Engineer: The target is signal peptidase I from Mesangiospermae: MFLLWSTFSEIRFIPSSSMFPTLRVGDRIIIEKVVYLDENFSIARALLSSHSRASYFFRSPAINDIVTFRAPEQEPGFAKDSVFIKRIVAKAGDLVQVRDGSLYVNGVAQVENFIAERPSYTSNLTYVPKGHVYVLGDNRNNSYDSHNWGPLPMDKIVGKYVMCCYRPSNH

The starting antibody Fv, numbered sequentially along each chain, is: VH: QVQLVQSGAEVKKPGASVKVSCKAFGYTFTYRNIHWVRQAPGQGLEWVGWISPHNGNTKYAQKFQGRVTMTRDTSISTAYMELSRLRSDDTAVYYCARNVWSDDYGYLDVWGQGTMVTVSS VL: DIQMTQSPSSVSASVGDRVTIACRASQDIVYLLNWYQQRPGKAPQLLIYAADSLYSGVPSRFSGSGSGTDFTLTINSLQPEDFATYYCQQSFNIPYTFGGGTKLEIK

Folding the sequences together gives this model.
């Protein structure tokens, strides 16, 4: 149990408010270690599942998954390998825009009960390319995410949020 | 190597405009916001605003709202800051700086060399 | 606007000394406090982000601490190249304001 847990899951500390109110500064959370594949990888996933034991290592991206990921570009000597956390709000093939205080996916305004407040920014219409997802923080106006830097490559995703296991009393 | 290279020093008269450029090298330009920060001679640092090269969105400090315009040209990986209706107290070194990859804004890891803007009559 | 107050405004110290610089925010900024070093005639360089996270390539003699409104930068075993001005900066809300700076002079 313990060795299996350390292989497939980890506990992380939340140092930022970008996922408020879903996650709060100081939360300790359980992350499932996963590899996300798009739908076009179904055959590869089936082969790897028969080899690697469990399909639970490989996931298709799902809207509203909260994922941990590495920066799309690593740079020697400056930024350390850090892991970031955001919500998937759109996936490959989607057209995404934030305007008029709402997220639009394929022209449809999304009803999002989990955000801190309505986004106060406008973003260009963005096509999510193959192998990518579009991620936003739940604290829409205080999150450095895809509305700033574009779609996230799925091969940068390293985990999926499962649950908060500790929340400091002042939050 | 990652770097930001800015345009050369400018001398302007009061009431004029100045446009400073900031060319990015060694990374994907659209992945990082570009901030502008100025420093008057012998003084501290003052944040002017940021631009997202991905979509052209901007945020400005209220002090500069209406006088500053930040733009970019993604085809040449270059950000611009234009400051209009210059006053003598706009005399400063203007830096561009790039956002650290983080969950939040405002961490500035790579800075340009600075552009001295002198406003004198 | 969030005001950032640094103290002291200057300090003289010898190589090998331990130096501590304080920064106070006018409101709770949680952990969103950064430290920069600016050597004479150069652009600022990031030292510490998120109150206590050491930026890649920064010597381990630099450390940050604090949360809420009160933050400190500590330099252990001061080196000659640490002669510079140090700025704190909050990244909680725009405008991302800087402290007034602390000039560190090496005796």
């Amino acid at each position: 149990m313990f060795l299996l847990w350390s292989t497939f899951s980890e506990i992380r500390f939340i140092p930022s408010s970008s996922m408020f109110p879903t996650l709060r500064v100081g939360d300790r959370i359980i992350i499932e270690k996963v590899v996300y594949l798009d739908e076009n990888f179904s055959i590869a996933r089936a082969l790897l599942s028969s080899h690697s034991r469990a399909s639970y290592f490989f996931r298709s991206p799902a809207i509203n998954d909260i994922v941990t990921f590495r920066a799309p570009e690593q740079e020697p000597g400056f930024a350390k390998d850090s892991v970031f956390i955001k919500r998937i709000v759109a996936k490959a093939g989607d057209l995404v825009q934030v305007r008029d205080g709402s997220l639009y996916v394929n022209g449809v305004a999304q009803v999002e009960n989990f955000i801190a407040e309505r986004p106060s920014y406008t973003s260009n219409l963005t096509y999510v390319p193959k192998g990518h997802v579009y991620v936003l923080g739940d604290n829409r106006n205080n999150s450095y995410d895809s509305h700033n830097w574009g779609p996230l490559p799925m091969d940068k995703i390293v985990g999926k949020y499962v649950m908060c296991c500790y929340r400091p009393s002042n939050h | 190597q990652v770097q930001l290279v800015q345009s050369g020093a400018e001398v302007k008269k009061p009431g004029a405009s100045v446009k400073v450029s900031c060319k990015a090298f060694g990374y994907t330009f659209t992945y990082r916001n570009i901030h502008w920060v100025r420093q008057a001679p012998g003084q501290g640092l003052e944040w002017v605003g940021w631009i997202s090269p991905h979509n052209g969105n901007t945020k400005y400090a209220q002090k500069f709202q209406g006088r500053v315009t930040m733009t970019r040209d993604t085809s040449i990986s270059t950000a611009y800051m234009e400051l209009s209706r210059l006053r003598s107290d706009d005399t400063a070194v203007y830096y561009c700086a790039r956002n650290v990859w983080s969950d939040d804004y405002g961490y500035l890891d790579v800075w340009g060399q600075g552009t001295m803007v002198t406003v004198s009559s | 606007d969030i005001q950032m107050t640094q103290s002291p405004s200057s300090v003289s110290a010898s190589v090998g000394d331990r130096v501590t610089i304080a920064c106070r925010a006018s409101q709770d900024i949680v952990y969103l406090l950064n430290w920069y070093q600016q050597r004479p005639g150069k652009a600022p360089q990031l030292l510490i982000y998120a109150a206590d996270s050491l930026y890649s390539g920064v010597p381990s003699r630099f450390s940050g601490s604090g949360s809420g409104t009160d933050f400190t930068l500590t330099i252990n075993s001061l080196q000659p190249e640490d002669f510079a001005t140090y700025y704190c900066q909050q990244s909680f809300n725009i405008p991302y304001t800087f402290g007034g700076g602390t000039k560190l002079e090496i005796k």

Analyst: Every structure and binding effect here is computed, not measured.

Engineer: Heavy Tyr31 rests against target Pro72, Glu73 and Trp149, and its backbone bonds to target Tyr144. Heavy Asn57 hydrogen-bonds to target Thr122's backbone. Would phenylalanine in place of Tyr31, with histidine in place of Asn57, be a gain or a loss?

Analyst: A large predicted loss. No reliable pose emerges, and neither mutation can be blamed alone.

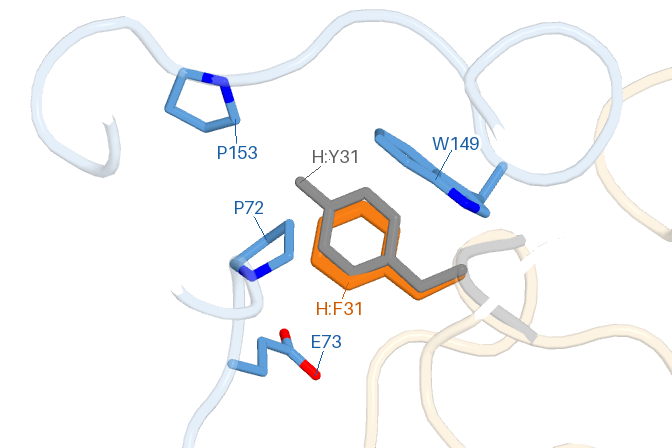
Phenylalanine in place of heavy Tyr31, overlaid on the earlier pose, with the old side chain gray, the new orange, and target Pro72, Glu73 and Trp149 blue. These views use one predicted model apiece and draw its polar contacts as dashes; the text counts only contacts that most of the models share.

Engineer: Heavy Trp101 lies against target Ala71, Pro72, Phe84 and Trp149, while heavy Asp104 only grazes the target. Would valine in place of Trp101 and tyrosine in place of Asp104 tighten or loosen the grip?

Analyst: Loosen it sharply, in the prediction, leaving the pose uncertain. Valine is probably too small for that hydrophobic patch, though the tyrosine may also interfere.

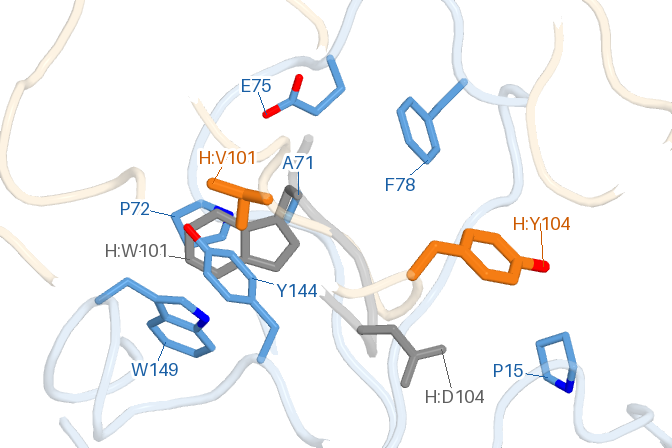
Valine and tyrosine in place of heavy Trp101 and Asp104, with target Ala71, Pro72 and Trp149.

Engineer: Heavy Thr28 hydrogen-bonds to target Glu73. Heavy Asp103 forms a salt bridge with target Lys86 and bonds to the target backbone at Ile85 and Tyr144. How would glutamine in place of Thr28 and glutamate in place of Asp103 change the interaction?

Analyst: They are expected to weaken it greatly, with no dependable pose. The charge is preserved, so extra length at either position may be the trouble.

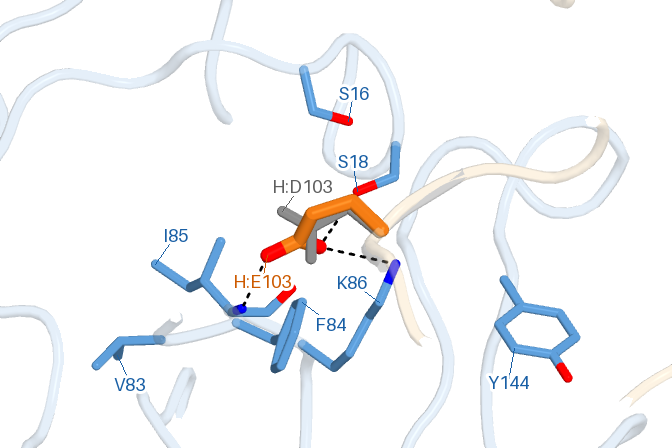
Glutamate in place of heavy Asp103, with target Ile85, Lys86 and Tyr144.

Engineer: True or false: histidine in place of heavy Thr28, whose side chain and backbone both bond to target Glu73, would cost some binding.

Analyst: True, much of the predicted binding is lost. The pose is unresolved, but a ring plausibly cannot reproduce the bond from threonine's short hydroxyl side chain.

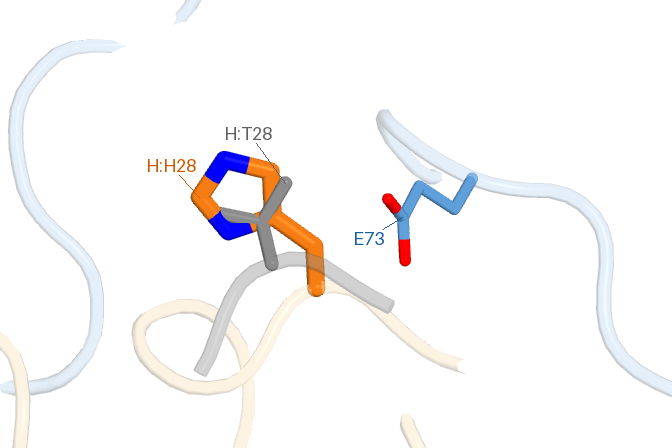
Histidine in place of heavy Thr28, with target Glu73.

Engineer: Heavy Ser102 brushes target Phe84 and Tyr144, and heavy Asp104 skims target Ser16 through Ser18, Asn142 and Tyr144. Would ordering tryptophan in place of Ser102 with serine in place of Asp104 give me a better binder?

Analyst: No, a far worse one is predicted, without a trustworthy pose. Tryptophan may crowd the interface, or the aspartate may help shape the loop.

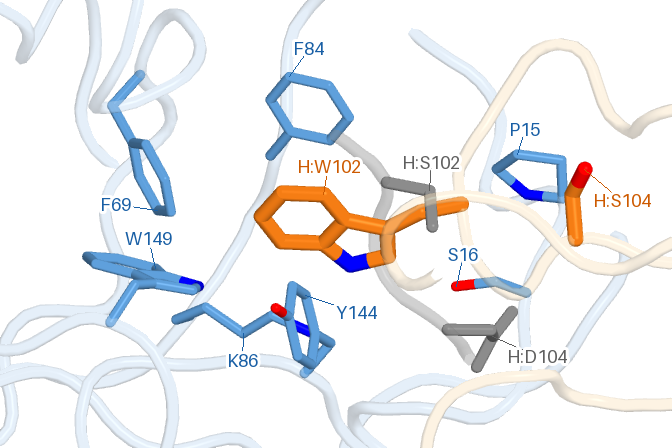
Tryptophan and serine in place of heavy Ser102 and Asp104, with target Ser16, Phe84 and Tyr144.

Engineer: Heavy His54 sits against target Asn148, Trp149 and Gly150, while light Ile94 makes no lasting contact. What happens to affinity with tyrosine in place of His54 and leucine in place of Ile94?

Analyst: Predicted affinity rises, and this becomes the working design. Tyrosine covers the same residues, and leucine stays out of contact. Heavy Trp101 gains target Tyr144 and heavy Asp103 gains target Ser18, though heavy Asn33 and Asn55 lose contacts. The larger ring may fit better, but its effect isn't isolated.

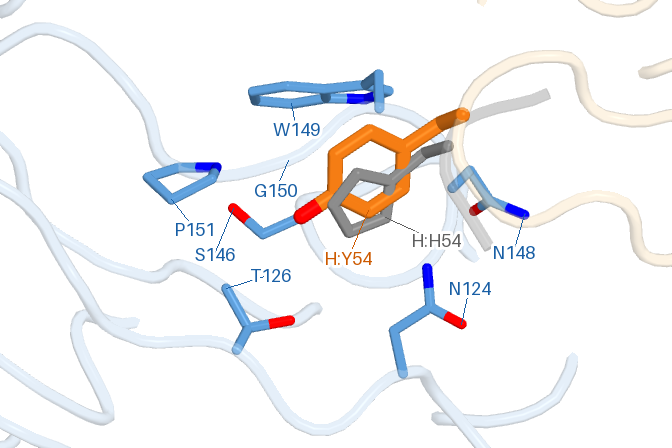
Tyrosine in place of heavy His54, with target Asn148, Trp149 and Gly150.

Engineer: Heavy Asp103 now bonds to target Ser16, Ser18 and Tyr144 and pairs with Lys86. Light Ser56 grazes target Gly77 and Phe78. Would histidine in place of Asp103 and methionine in place of Ser56 be a gain or a loss?

Analyst: A severe computed loss, with no settled pose. Removing the negative charge facing the lysine is the likelier cause, although methionine may contribute.

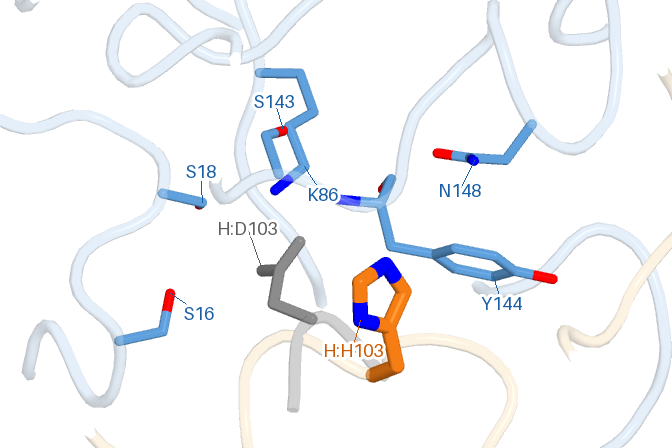
Histidine in place of heavy Asp103, with target Ser16, Ser18 and Lys86.

Engineer: Light Tyr49, in the framework, has no consistent target contact. Would phenylalanine in its place tighten or loosen the grip?

Analyst: Neither, likely, by the prediction. Heavy Tyr54 picks up a hydrogen bond to target Thr126, and the missing hydroxyl seems dispensable. The working design keeps Tyr49.

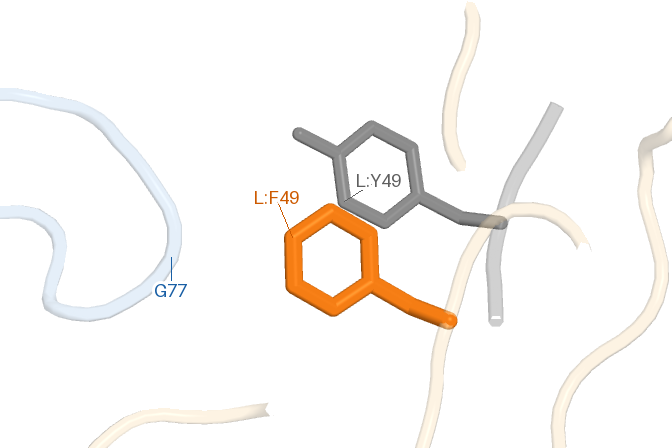
Phenylalanine in place of light Tyr49, with target Gly77.

Engineer: How would glutamate in place of heavy Ser102, which just brushes target Tyr144, change the interaction?

Analyst: It would weaken the modelled interaction greatly, and the pose is unclear. Space may be limited, or another acid beside heavy Asp103 and Asp104 may distort the loop.

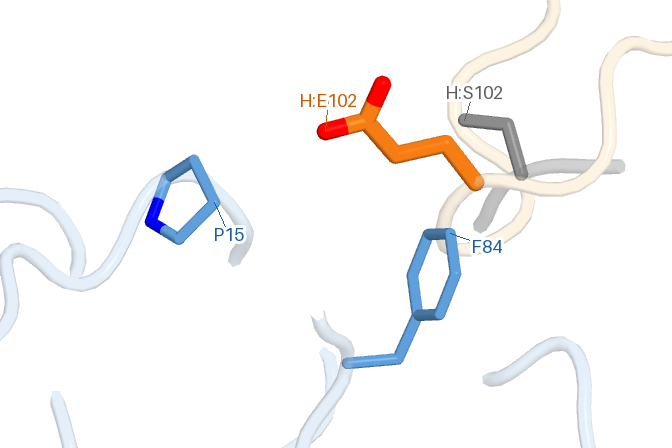
Glutamate in place of heavy Ser102, with target Pro15 and Phe84.

Engineer: Heavy Arg32 forms a salt bridge with target Glu75. True or false: methionine in its place would cost binding.

Analyst: True, predicted binding drops steeply, with no reliable pose. Methionine cannot pair with the glutamate, which probably matters more because acidic heavy Asp109 lies close to it.

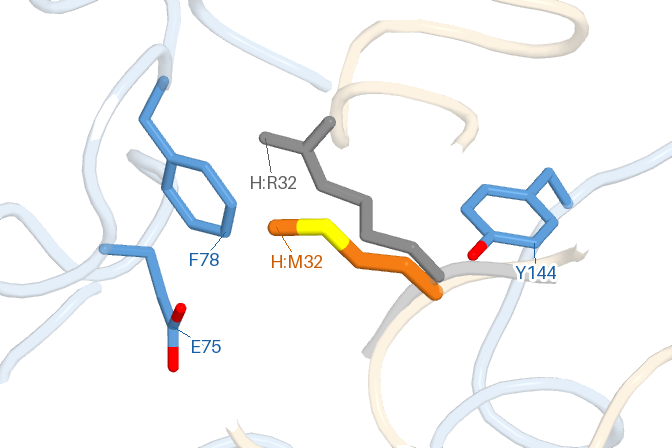
Methionine in place of heavy Arg32, with target Glu75, Phe78 and Tyr144.

Engineer: Heavy Asn33 now scarcely reaches target Tyr144, and heavy Tyr107 has no stable contact. Would ordering phenylalanine in place of each give me a better binder?

Analyst: Yes, a better predicted binder, and both join the working design. Heavy Phe33 presses against target Tyr144 and Asn148, while heavy Phe107 still lacks steady contact. Heavy Tyr54 also bonds to target Thr126. Aromatic packing at position 33 is the plausible reason, though the two mutations aren't separated.

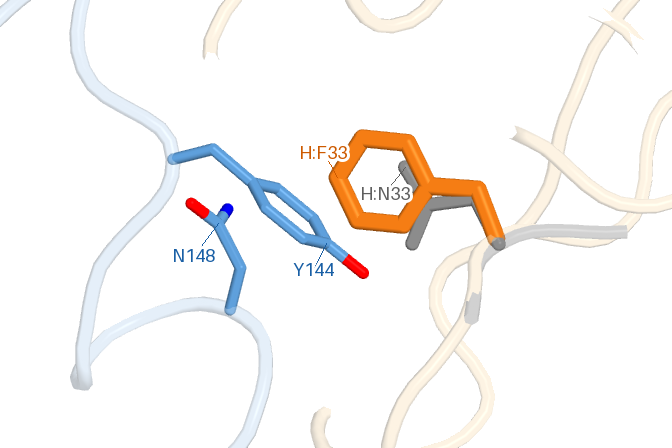
Phenylalanine in place of heavy Asn33, with target Tyr144 and Asn148.

Engineer: Heavy Trp101 nestles among target Ala71, Pro72, Phe84, Tyr144 and Trp149, and light Tyr49 skims target Phe78. What happens to affinity with proline in place of Trp101 and phenylalanine in place of Tyr49?

Analyst: Computed affinity falls sharply. Proline retains only target Ala71 and Phe84, while light Phe49 meets target Phe78. That light mutation is about neutral alone in an earlier variant, which points to the loss of tryptophan's broad ring.

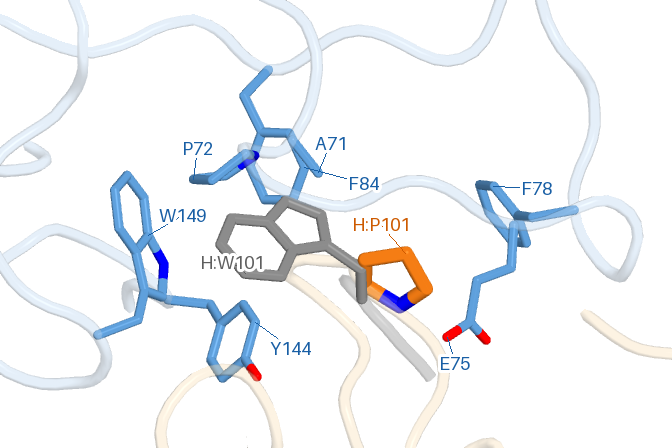
Proline in place of heavy Trp101, with target Ala71, Phe84, Tyr144 and Trp149.

Engineer: Heavy Asn99 hydrogen-bonds to target Tyr144. Would glutamine in its place be a gain or a loss?

Analyst: A predicted gain, carried into the working design. Glutamine only grazes that tyrosine, but heavy Trp101 now reaches target Phe69. The loop may settle more favorably, as glutamine's own contacts don't explain the gain.

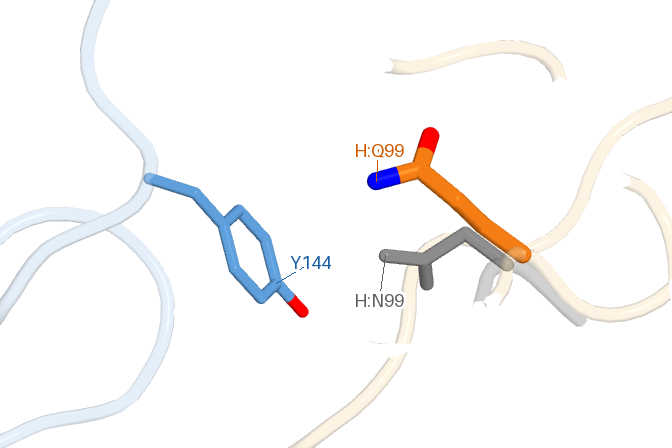
Glutamine in place of heavy Asn99, with target Tyr144.

Engineer: Heavy Asn55 bonds to target His147's backbone, and heavy Ser102 lightly touches target Tyr144. Would glutamine in place of Asn55 and leucine in place of Ser102 tighten or loosen the grip?

Analyst: Loosen it greatly, as modelled. Glutamine shifts to target Thr122 and Ser123, and leucine meets target Phe84. However, heavy Tyr54 loses target Asn124, and heavy Asp103 loses its bond to target Tyr144. Either larger side chain may displace its neighbors.

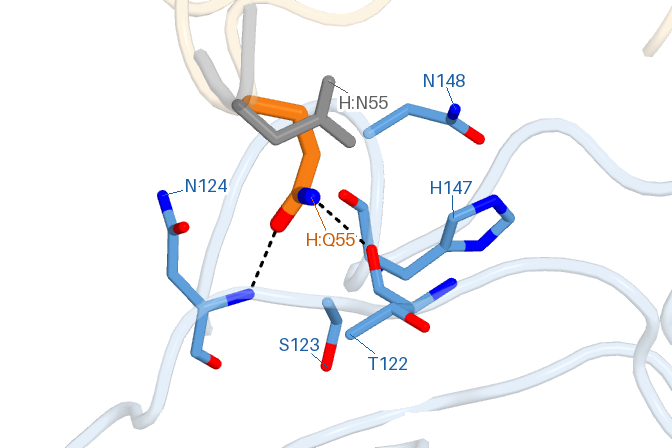
Glutamine in place of heavy Asn55, with target Thr122, Ser123 and His147.

Engineer: Heavy Arg32 pairs with target Glu75, and heavy Tyr54 covers target Asn124 and His147 through Gly150. How would asparagine in place of Arg32 and serine in place of Tyr54 change the interaction?

Analyst: They are predicted to weaken it severely, leaving no clear pose. Losing the charge and losing the ring could both matter.

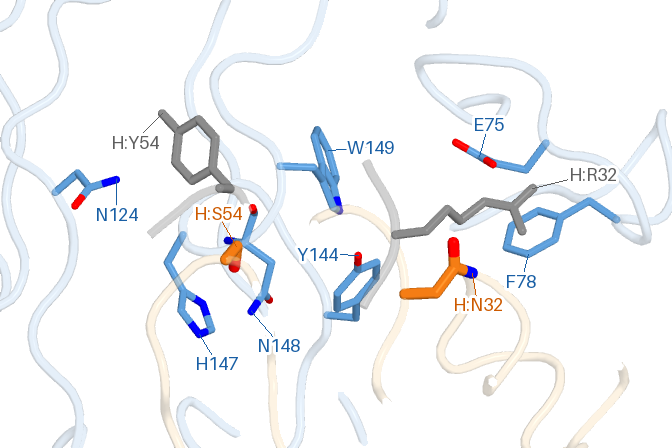
Asparagine and serine in place of heavy Arg32 and Tyr54, with target Glu75, Asn124 and Trp149.

Engineer: Light Tyr31 hydrogen-bonds to target Pro15's backbone. True or false: tryptophan in its place would cost binding.

Analyst: False; predicted binding is roughly retained. Tryptophan merely brushes target Pro15 and Val25, and heavy Trp101 loses target Phe69, so neither lost contact seems essential. The working design keeps the tyrosine.

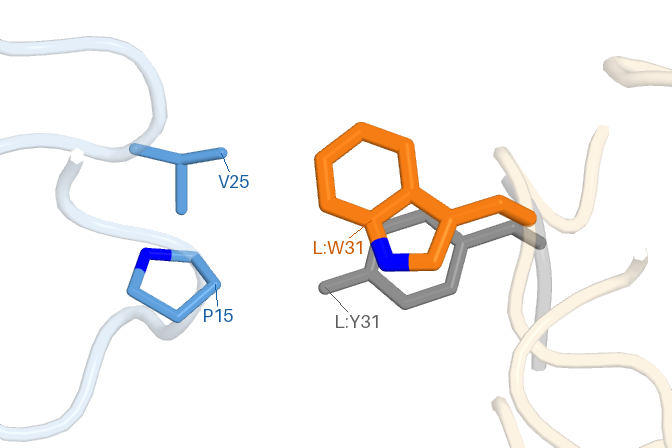
Tryptophan in place of light Tyr31, with target Pro15 and Val25.

Engineer: Would ordering phenylalanine in place of heavy Arg32, the salt-bridge partner of target Glu75, give me a better binder?

Analyst: No, a worse one is expected. The ring lies against the glutamate, and target Phe78 gains contacts, but heavy Asp103 loses its bond to target Ser16 and heavy Tyr105 its packing against target Tyr144. Added packing apparently cannot replace the charge pair.

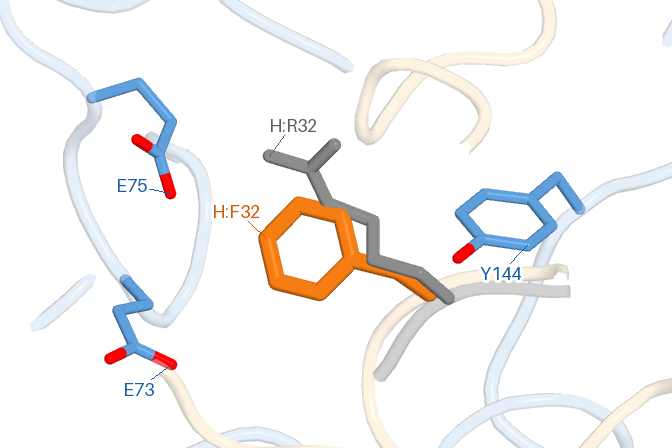
Phenylalanine in place of heavy Arg32, with target Glu73, Glu75 and Tyr144.

Engineer: Which design is best overall?

Analyst: The one with heavy Phe33, Tyr54, Gln99 and Phe107 and light Leu94. It has a confidently modelled interface and is predicted to bind far better than the start: VH: QVQLVQSGAEVKKPGASVKVSCKAFGYTFTYRFIHWVRQAPGQGLEWVGWISPYNGNTKYAQKFQGRVTMTRDTSISTAYMELSRLRSDDTAVYYCARQVWSDDYGFLDVWGQGTMVTVSS VL: DIQMTQSPSSVSASVGDRVTIACRASQDIVYLLNWYQQRPGKAPQLLIYAADSLYSGVPSRFSGSGSGTDFTLTINSLQPEDFATYYCQQSFNLPYTFGGGTKLEIK

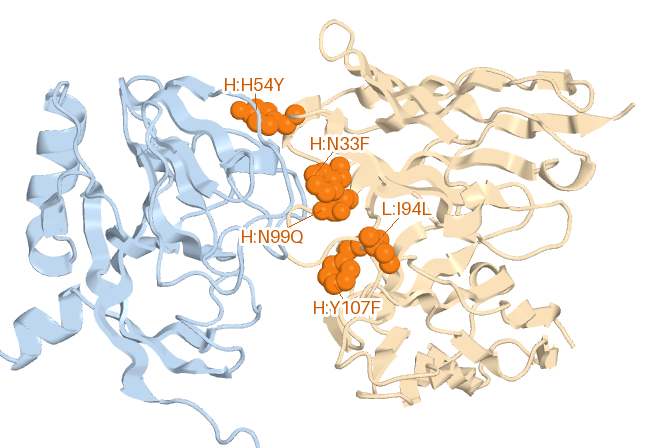
The whole final complex, with the target pale blue, the binder pale orange and the changed side chains as orange spheres.

Engineer: What does this target want from a binder?

Analyst: The predictions favor an interface carried by the heavy chain. That means a broad aromatic at heavy 101 for the patch around target Phe84 and Trp149, aspartate at heavy 103 for target Lys86, arginine at heavy 32 for target Glu75, and threonine at heavy 28 for target Glu73. They also favor glutamine at heavy 99 and, with the caveat of paired mutations, heavy Phe33 and Tyr54 against the surface around target Asn148.

They argue against shrinking heavy Trp101, neutralizing either salt-bridging residue, or enlarging heavy Ser102. Heavy Tyr31, Asn55, Asn57 and Asp104 are safest left alone, though that evidence comes only from pairs. Light positions 31 and 49 tolerate the aromatic swaps tried, without predicted benefit.